Mutating a minibinder against a streptococcal DUF1795 protein

The target is a DUF1795 domain-containing protein from Streptococcus.

Target sequence: MMIKKFPSEAFPMFPSVKLEAEEDWLDWNLPGSILSLKKPKENAFTPNFLINIRTVAHNYDYDVYTAELKDYTEKLEGIKHLTNELQEVNGYQWKVEEYAYIDELSGPLAQFLAATFVESGNVKFMINFTGTVSLKEQAQNKDYLEIQNMFRSVKINA

Starting binder sequence: MSEELRELLRSVLAMMEEAIESGGDPGEVEAAIRALVDADDRLEEYREEYGIPEEEIEEAREALRAKADLIREGPKSLKLAAVALEYFIEQ

Co-folded model of the target and the binder:
Amino acid sequence: MMIKKFPSEAFPMFPSVKLEAEEDWLDWNLPGSILSLKKPKENAFTPNFLINIRTVAHNYDYDVYTAELKDYTEKLEGIKHLTNELQEVNGYQWKVEEYAYIDELSGPLAQFLAATFVESGNVKFMINFTGTVSLKEQAQNKDYLEIQNMFRSVKINA
Amino acid sequence: MSEELRELLRSVLAMMEEAIESGGDPGEVEAAIRALVDADDRLEEYREEYGIPEEEIEEAREALRAKADLIREGPKSLKLAAVALEYFIEQ
């Protein structure tokens, strides 16, 4: 008889993530997200910043991620691509994509996406960030800058 | 918004788009925008000349200041600022 457990050498705990945020970015209970933040607004789109950590196949890499994202973004109305590059942030290499598009309900939105990979035990994790603001709201240009700052402050402990 | 104001904003957008295409200095774009809304107050001149409602002028001033602030944060922000201004103009 052997005891099987989680976490284990084969299936470790998820990597930890921390970042610095301005005080008006509040916790948001969003199922399917590990860490979700929102900046409440009255009568306007709610800026948000979502962090997800999930396991991926060992052959799932930046190219697979990029291809899946391209399939998604090419279907967006009025898509305008801004940034698409690799960035090194605090010891990890991130694939960063930024784009704008027109959402049917919310109007013009800008999104900040970043993804990196962490291997631990027999598991490969993908960590991804998704930040969203409205371009319809002039005040949310500052919120977009705050999203970029939160991303740049990220620290991962695997 | 008033068509005269829209044309002024389109000229700012064209300046941004030229800088993006030519690899121009985002700091010069920021400075030109701030000169337009603060130093030279071109928007107030337009308000008086064309009789543009004051609230339209103040909305445009707020939008242009937000774009200048956005541009200050780095080279990638110029493209986003241009896209955001384009959406503002098209409303």

All structures and changes in binding described here come from computation, not measurement.

1. The first design is D69Q+L80F. Binder D69, in helix 4, grazes target L145, while binder L80, in helix 5, rests against target L82, L135 and Y144. Predicted affinity falls sharply, and the starting binder remains the template, the best design so far. No reliable binding pose emerges, so neither mutation can be singled out.

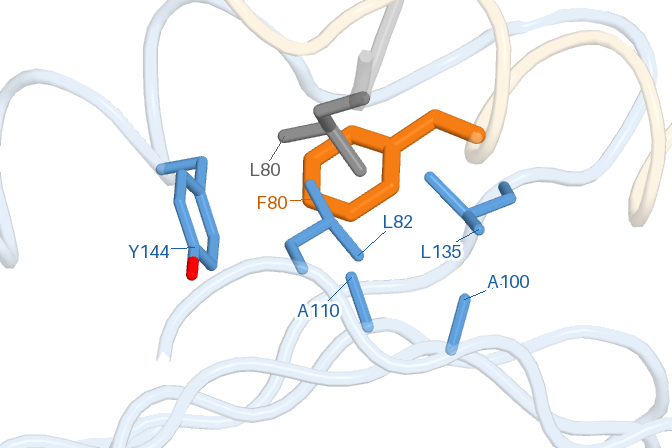
L80F near target L82, L135 and Y144, with the old side chain gray, the new one orange and target residues blue. Each close-up shows one of several predicted models, with close polar atoms joined by dashes; a bond that most other predictions lack is treated as absent in the text.

2. In A66H+Y87V, the helix 4 alanine being replaced touches target N141, and the helix 5 tyrosine covers target I102, P108 and L135. The pair is predicted to be harmful and is dropped. H66 adds target Q138 and A139, but V87 misses I102, and binder L80 loses L135. Valine may be too short for this nonpolar patch.

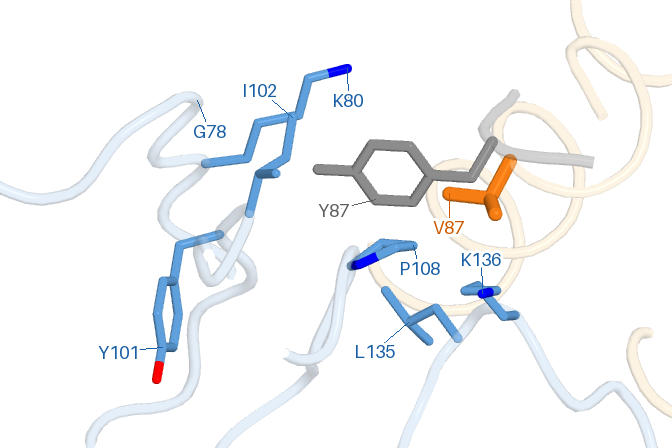
Y87V beside target I102, P108 and L135.

3. Next is G74D+F88Y. Binder G74 lies in a loop without lasting target contact, and F88, in helix 5, brushes target Q138. Predicted affinity is about unchanged, so the template stays. Y88 still only brushes Q138, while D74 forms a salt bridge with target R152. Such a bridge may gain little when water already solvates both charges well.

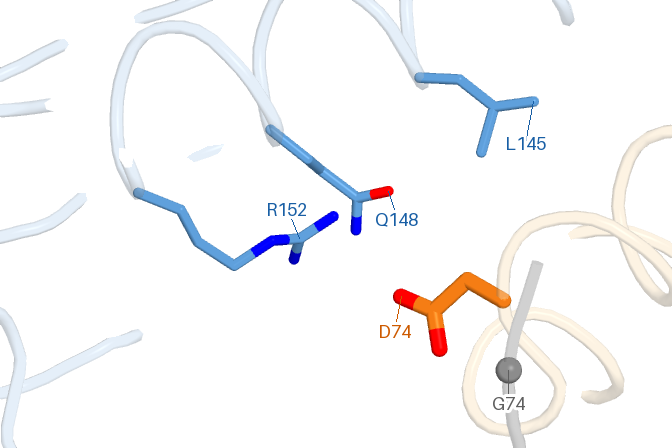
G74D near target L145, Q148 and R152.

4. A66Q+K67R alters neighbors in helix 4: A66 touches target N141, and K67 hydrogen-bonds to target Q138 and N141. This design is expected to be a weaker binder and is set aside. Its pose is uncertain, so crowding by the larger side chains is only a guess.

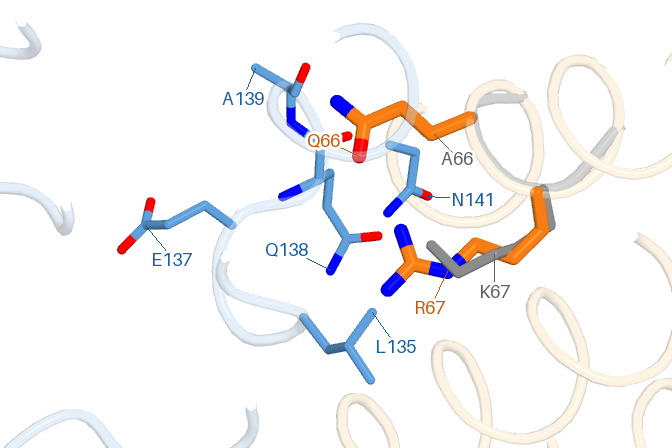
A66Q+K67R laid onto the template's pose, near target Q138 and N141.

5. A63Y+Y87I replaces a helix 4 alanine that meets target Q138 and the tyrosine lying over target I102, P108 and L135. The combination is predicted to be very damaging and is discarded. With no dependable pose, added bulk at 63 and the missing ring at 87 are both suspects.

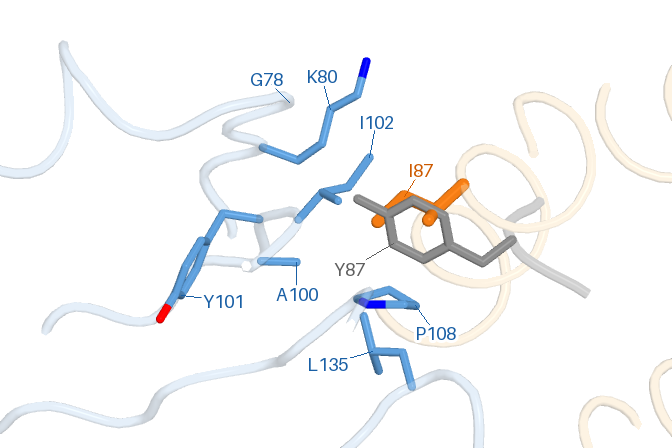
Y87I near target I102, P108 and L135.

6. In A63G+A84S, binder A63 starts against target Q138, and A84, in helix 5, skims target L135. Predicted affinity rises, and this becomes the template. G63 only grazes Q138 and N141, but S84 hydrogen-bonds to N141. Further hydrogen bonds join binder S77 to target Q148 and binder Q91 to the backbone of target K136. Plausibly, glycine makes room while serine supplies a partner for the target's amide, though their effects cannot be separated.

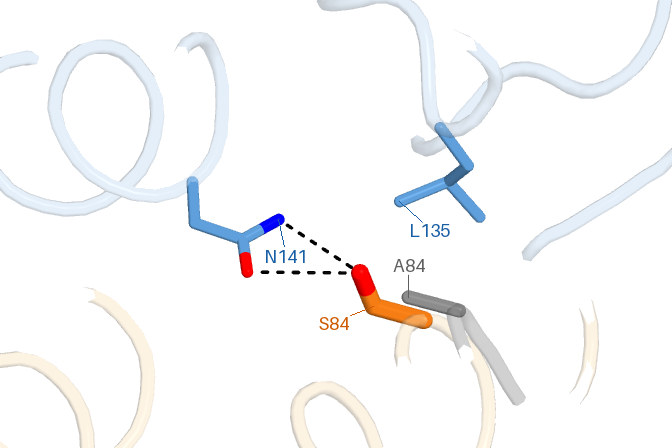
A84S beside target L135 and N141.

7. G63T+D69M+E73Y runs along helix 4, where G63 lightly meets target Q138 and N141, D69 grazes target L145, and E73 leans on L145. The set is predicted to be strongly harmful and is not kept. T63 contacts Q138, M69 reaches K142 and L145, and Y73 stays on L145, but the hydrogen bonds from binder S77 and Q91 disappear. The extra bulk may disturb how the binder sits.

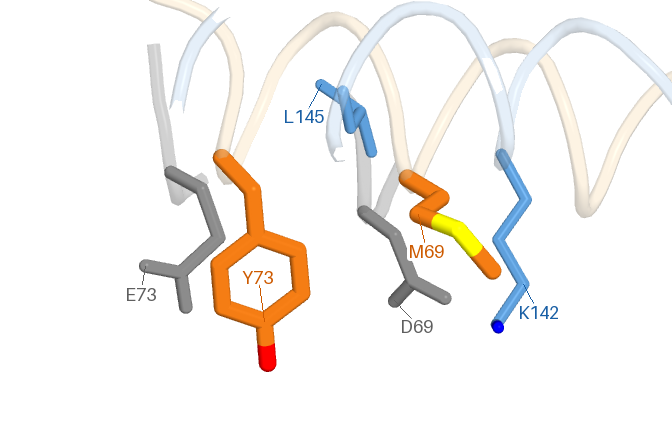
D69M+E73Y beside target K142 and L145.

8. G63H+K79Y+Y87G changes the glycine near target Q138 and N141, a helix 5 lysine resting on target L82, and the tyrosine on target P108 and L135. A much weaker binder is expected, and the template stands. The model cannot place it with confidence. Glycine at 87 removes a whole ring and tends to destabilize helices, which could contribute.

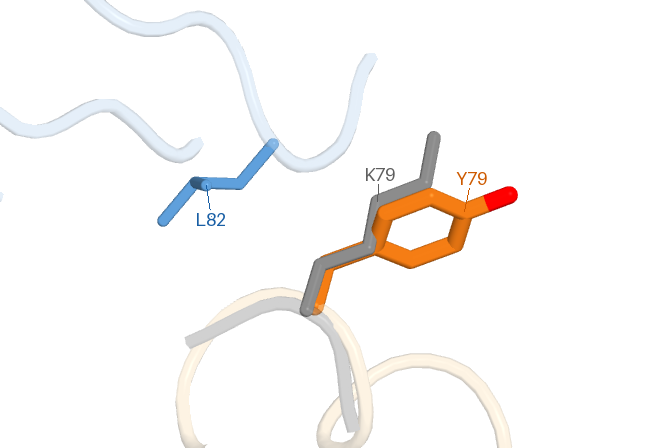
K79Y laid onto the template's pose, beside target L82.

9. With K67N+Y87Q, the binder exchanges the lysine bonded to target Q138 and N141 and the tyrosine covering target P108 and L135. Predicted affinity falls steeply, and both mutations are dropped. No trustworthy pose is found, although a polar glutamine seems a poor match for proline and leucine.

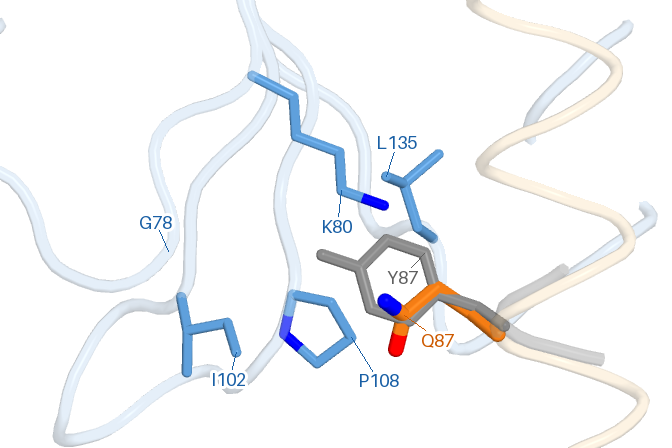
Y87Q near target I102, P108 and L135.

10. S77N+L80Y+F88Y lies within helix 5. S77 hydrogen-bonds to target Q148, L80 sits against target L82, L135 and Y144, and F88 now rests on target Q138. The trio is predicted to be advantageous and becomes the template. N77 and Y88 keep the same partners. Y80 retains leucine's contacts, adds target A110 and N141, and hydrogen-bonds to N141, while binder E73 gains a salt bridge with target R152. Y80 is the likeliest contributor, though it is not tested alone. Since phenylalanine here was part of the loss in design 1, the hydroxyl may matter as well as the ring.

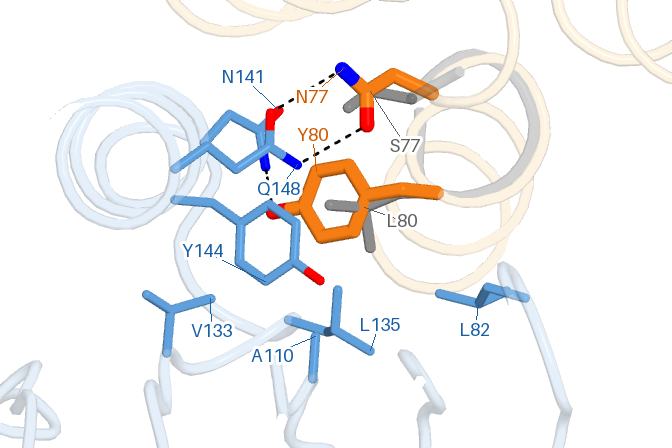
L80Y+S77N among target L82, A110, L135, N141, Y144 and Q148.

11. A66G+K67L returns to helix 4, where A66 touches target N141 and K142, and K67 lies against N141 and hydrogen-bonds to it and Q138. The change is predicted to be helpful, and both mutations enter the template. G66 only skims N141, while L67 rests against it. Binder E62 now meets target A139, and the backbone of G63 hydrogen-bonds to N141, although S84 loses a backbone bond with Q138. Shorter side chains may let the helix settle closer, outweighing lysine's lost bonds.

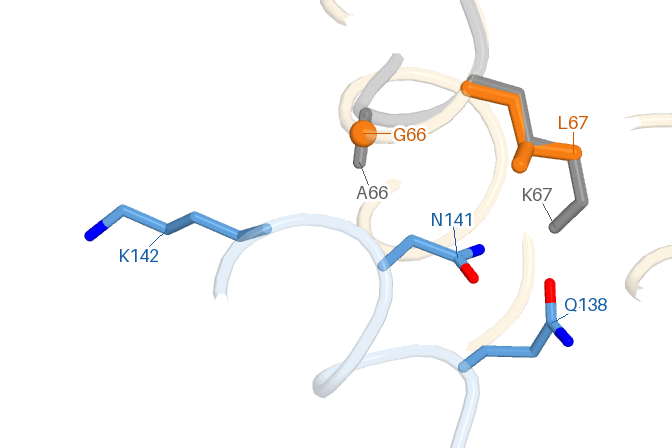
K67L+A66G beside target Q138, N141 and K142.

12. L67A+Y80L+E86R replaces the leucine on target N141, the tyrosine spanning target L82, A110, L135, N141 and Y144, and a helix 5 glutamate salt-bridged to target K80. Predicted affinity falls a long way, so the template is retained. A67 hardly reaches N141, L80 keeps only L82 and Y144, and R86 finds no lasting partner. Lost packing and a positive charge near the target's lysine probably both count.

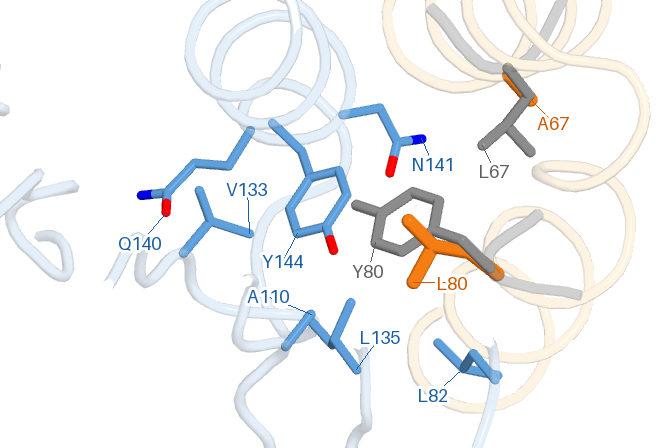
Y80L+L67A near target L82, L135, N141 and Y144.

13. In D69Y+L70M+E73D, all on helix 4, D69 grazes target L145, L70 nestles against target N141, Y144 and L145, and E73 touches L145 while pairing with target R152. These mutations are predicted to be damaging and are left behind. Y69 gains contact with L145, but M70 loses Y144, and D73 keeps only the salt bridge. Contacts from binder E62, G63 and L67 also vanish, suggesting a looser fit along the helix.

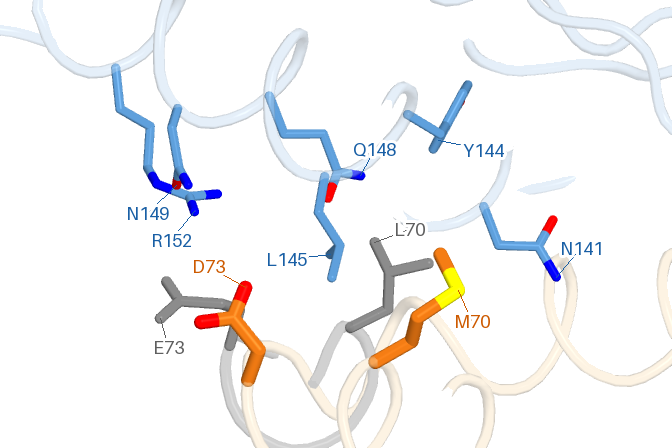
L70M+E73D beside target N141, Y144, L145 and R152.

14. E62Q+E73P+E86Y removes binder glutamates: E62 touches target A139, E73 meets target L145 and R152, and E86 pairs with target K80. The result is expected to be a weaker binder and is not adopted. Q62 has no stable contact, while P73 and Y86 only brush L145 and K80, respectively. The missing salt bridges are a plausible cause, and proline may also distort helix 4.

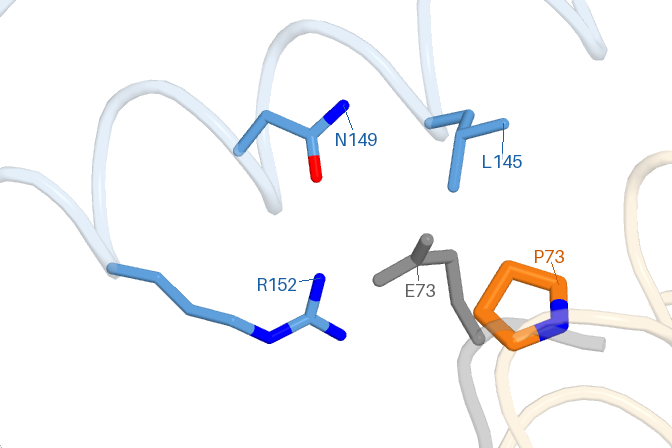
E73P near target L145, N149 and R152.

15. K76R+Y80L+Y87I alters helix 5, where K76 forms a salt bridge with target E98, Y80 bonds to target N141 amid nonpolar neighbors, and Y87 covers target P108 and L135. It is predicted to be very harmful, and the template holds. R76 switches to target E85, I87 keeps tyrosine's partners, and L80 touches only L82 and Y144. Binder E62, G63 and L67 lose contacts too, so giving up the rings may loosen the wider interface.

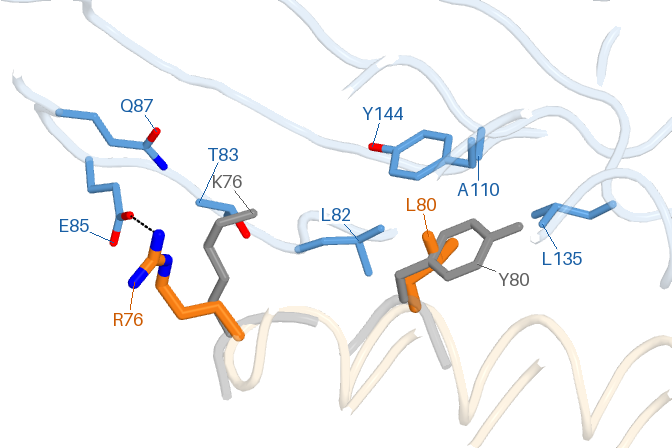
Y80L+K76R near target L82, E85, L135 and Y144.

16. G63S+Y80M+Y87F changes G63 and Y80, both hydrogen-bonded to target N141, and Y87, which lies on target P108 and L135. Predicted affinity falls, and none is carried forward. F87 preserves those contacts, and M80 reaches all of tyrosine's partners except N141. S63 bonds to target Q138 instead of N141, and binder L67 loses N141 as well. The weakened hold on this asparagine is a likely explanation.

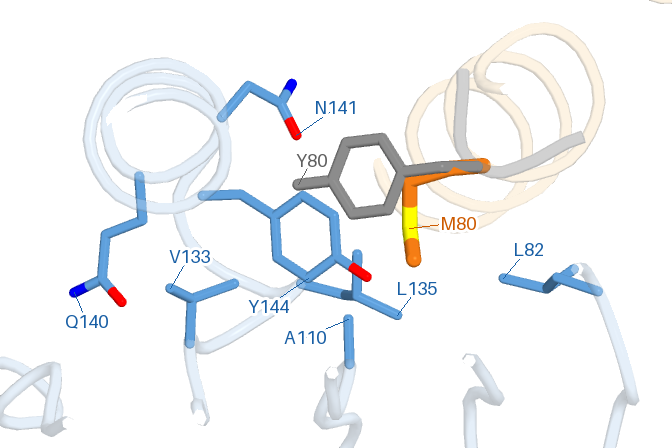
Y80M among target L82, A110, L135, N141 and Y144.

17. G63A+Y80L restores the starting residues where the binder's glycine backbone and tyrosine hydrogen-bond to target N141. The reversal is predicted to be harmful and is not kept. A63 touches Q138, L80 retains only L82 and Y144, and both hydrogen bonds are gone, supporting the value of G63 and Y80 as a pair. The larger losses in designs 12 and 15 suggest that mutations besides Y80L hurt there.

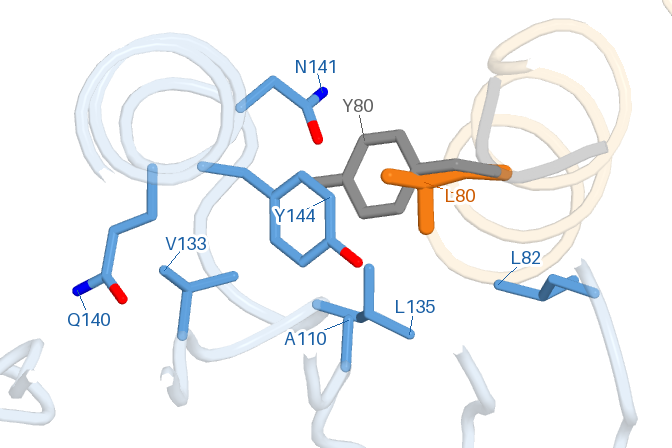
Y80L near target L82, A110, L135, N141 and Y144.

18. In E59K+S84I, binder E59 on helix 4 grazes target Q138, and S84 hydrogen-bonds to target Q138 and N141. This design is expected to be a far weaker binder, leaving the template in place. K59 has no lasting contact, I84 meets target L135, and the pose shifts, bringing binder E17 and I20 against target K80. A bulky side chain without a hydroxyl probably cannot fill serine's role.

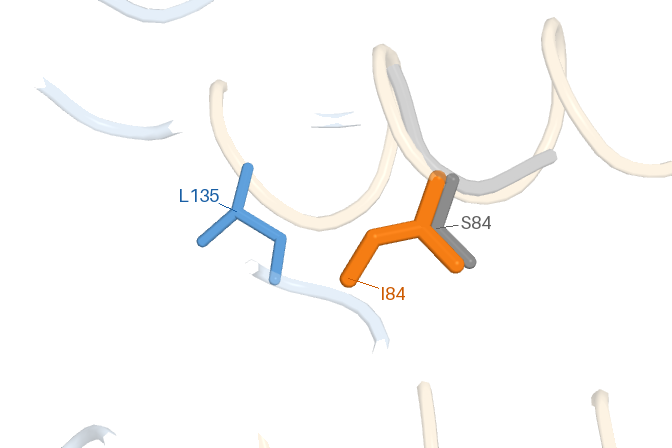
S84I beside target L135, with the old binder laid onto the new pose.

The best overall is design 11, which carries A63G+A66G+K67L+S77N+L80Y+A84S+F88Y. Its interface is modelled with confidence, and it is predicted to bind far better than the starting binder.

Final binder sequence: MSEELRELLRSVLAMMEEAIESGGDPGEVEAAIRALVDADDRLEEYREEYGIPEEEIEEAREGLRGLADLIREGPKNLKYAAVSLEYYIEQ

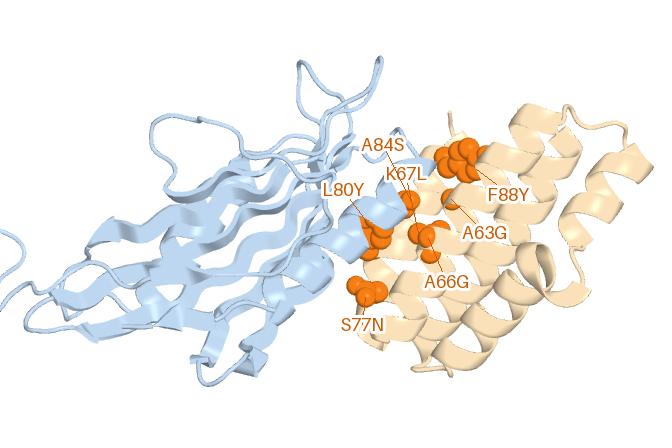
The whole final complex, with the target pale blue, the binder pale orange and side chains that differ from the start as orange spheres.

The predictions favor a binder that surrounds N141 on the target's helix while covering the neighboring nonpolar surface. Binder position 80 does both with tyrosine, hydrogen-bonding to N141 and contacting target L82, A110, L135 and Y144. Serine at 84 and the backbone of glycine 63 also bond to N141, with glycine at 66 and leucine at 67 apparently allowing a close approach. Leucine at 70 suits target Y144 and L145, and tyrosine at 87 suits target P108 and L135.

Around this center, the favored design pairs binder E73, K76 and E86 with target R152, E98 and K80, respectively, and offers a hydrogen-bonding side chain at 77 to target Q148. The predictions argue against bulk at 63, 66 and 84, against replacing the tyrosines at 80 and 87, and against giving up the acids at 73 and 86. Because every design changes several residues together, these preferences for individual positions remain inferences.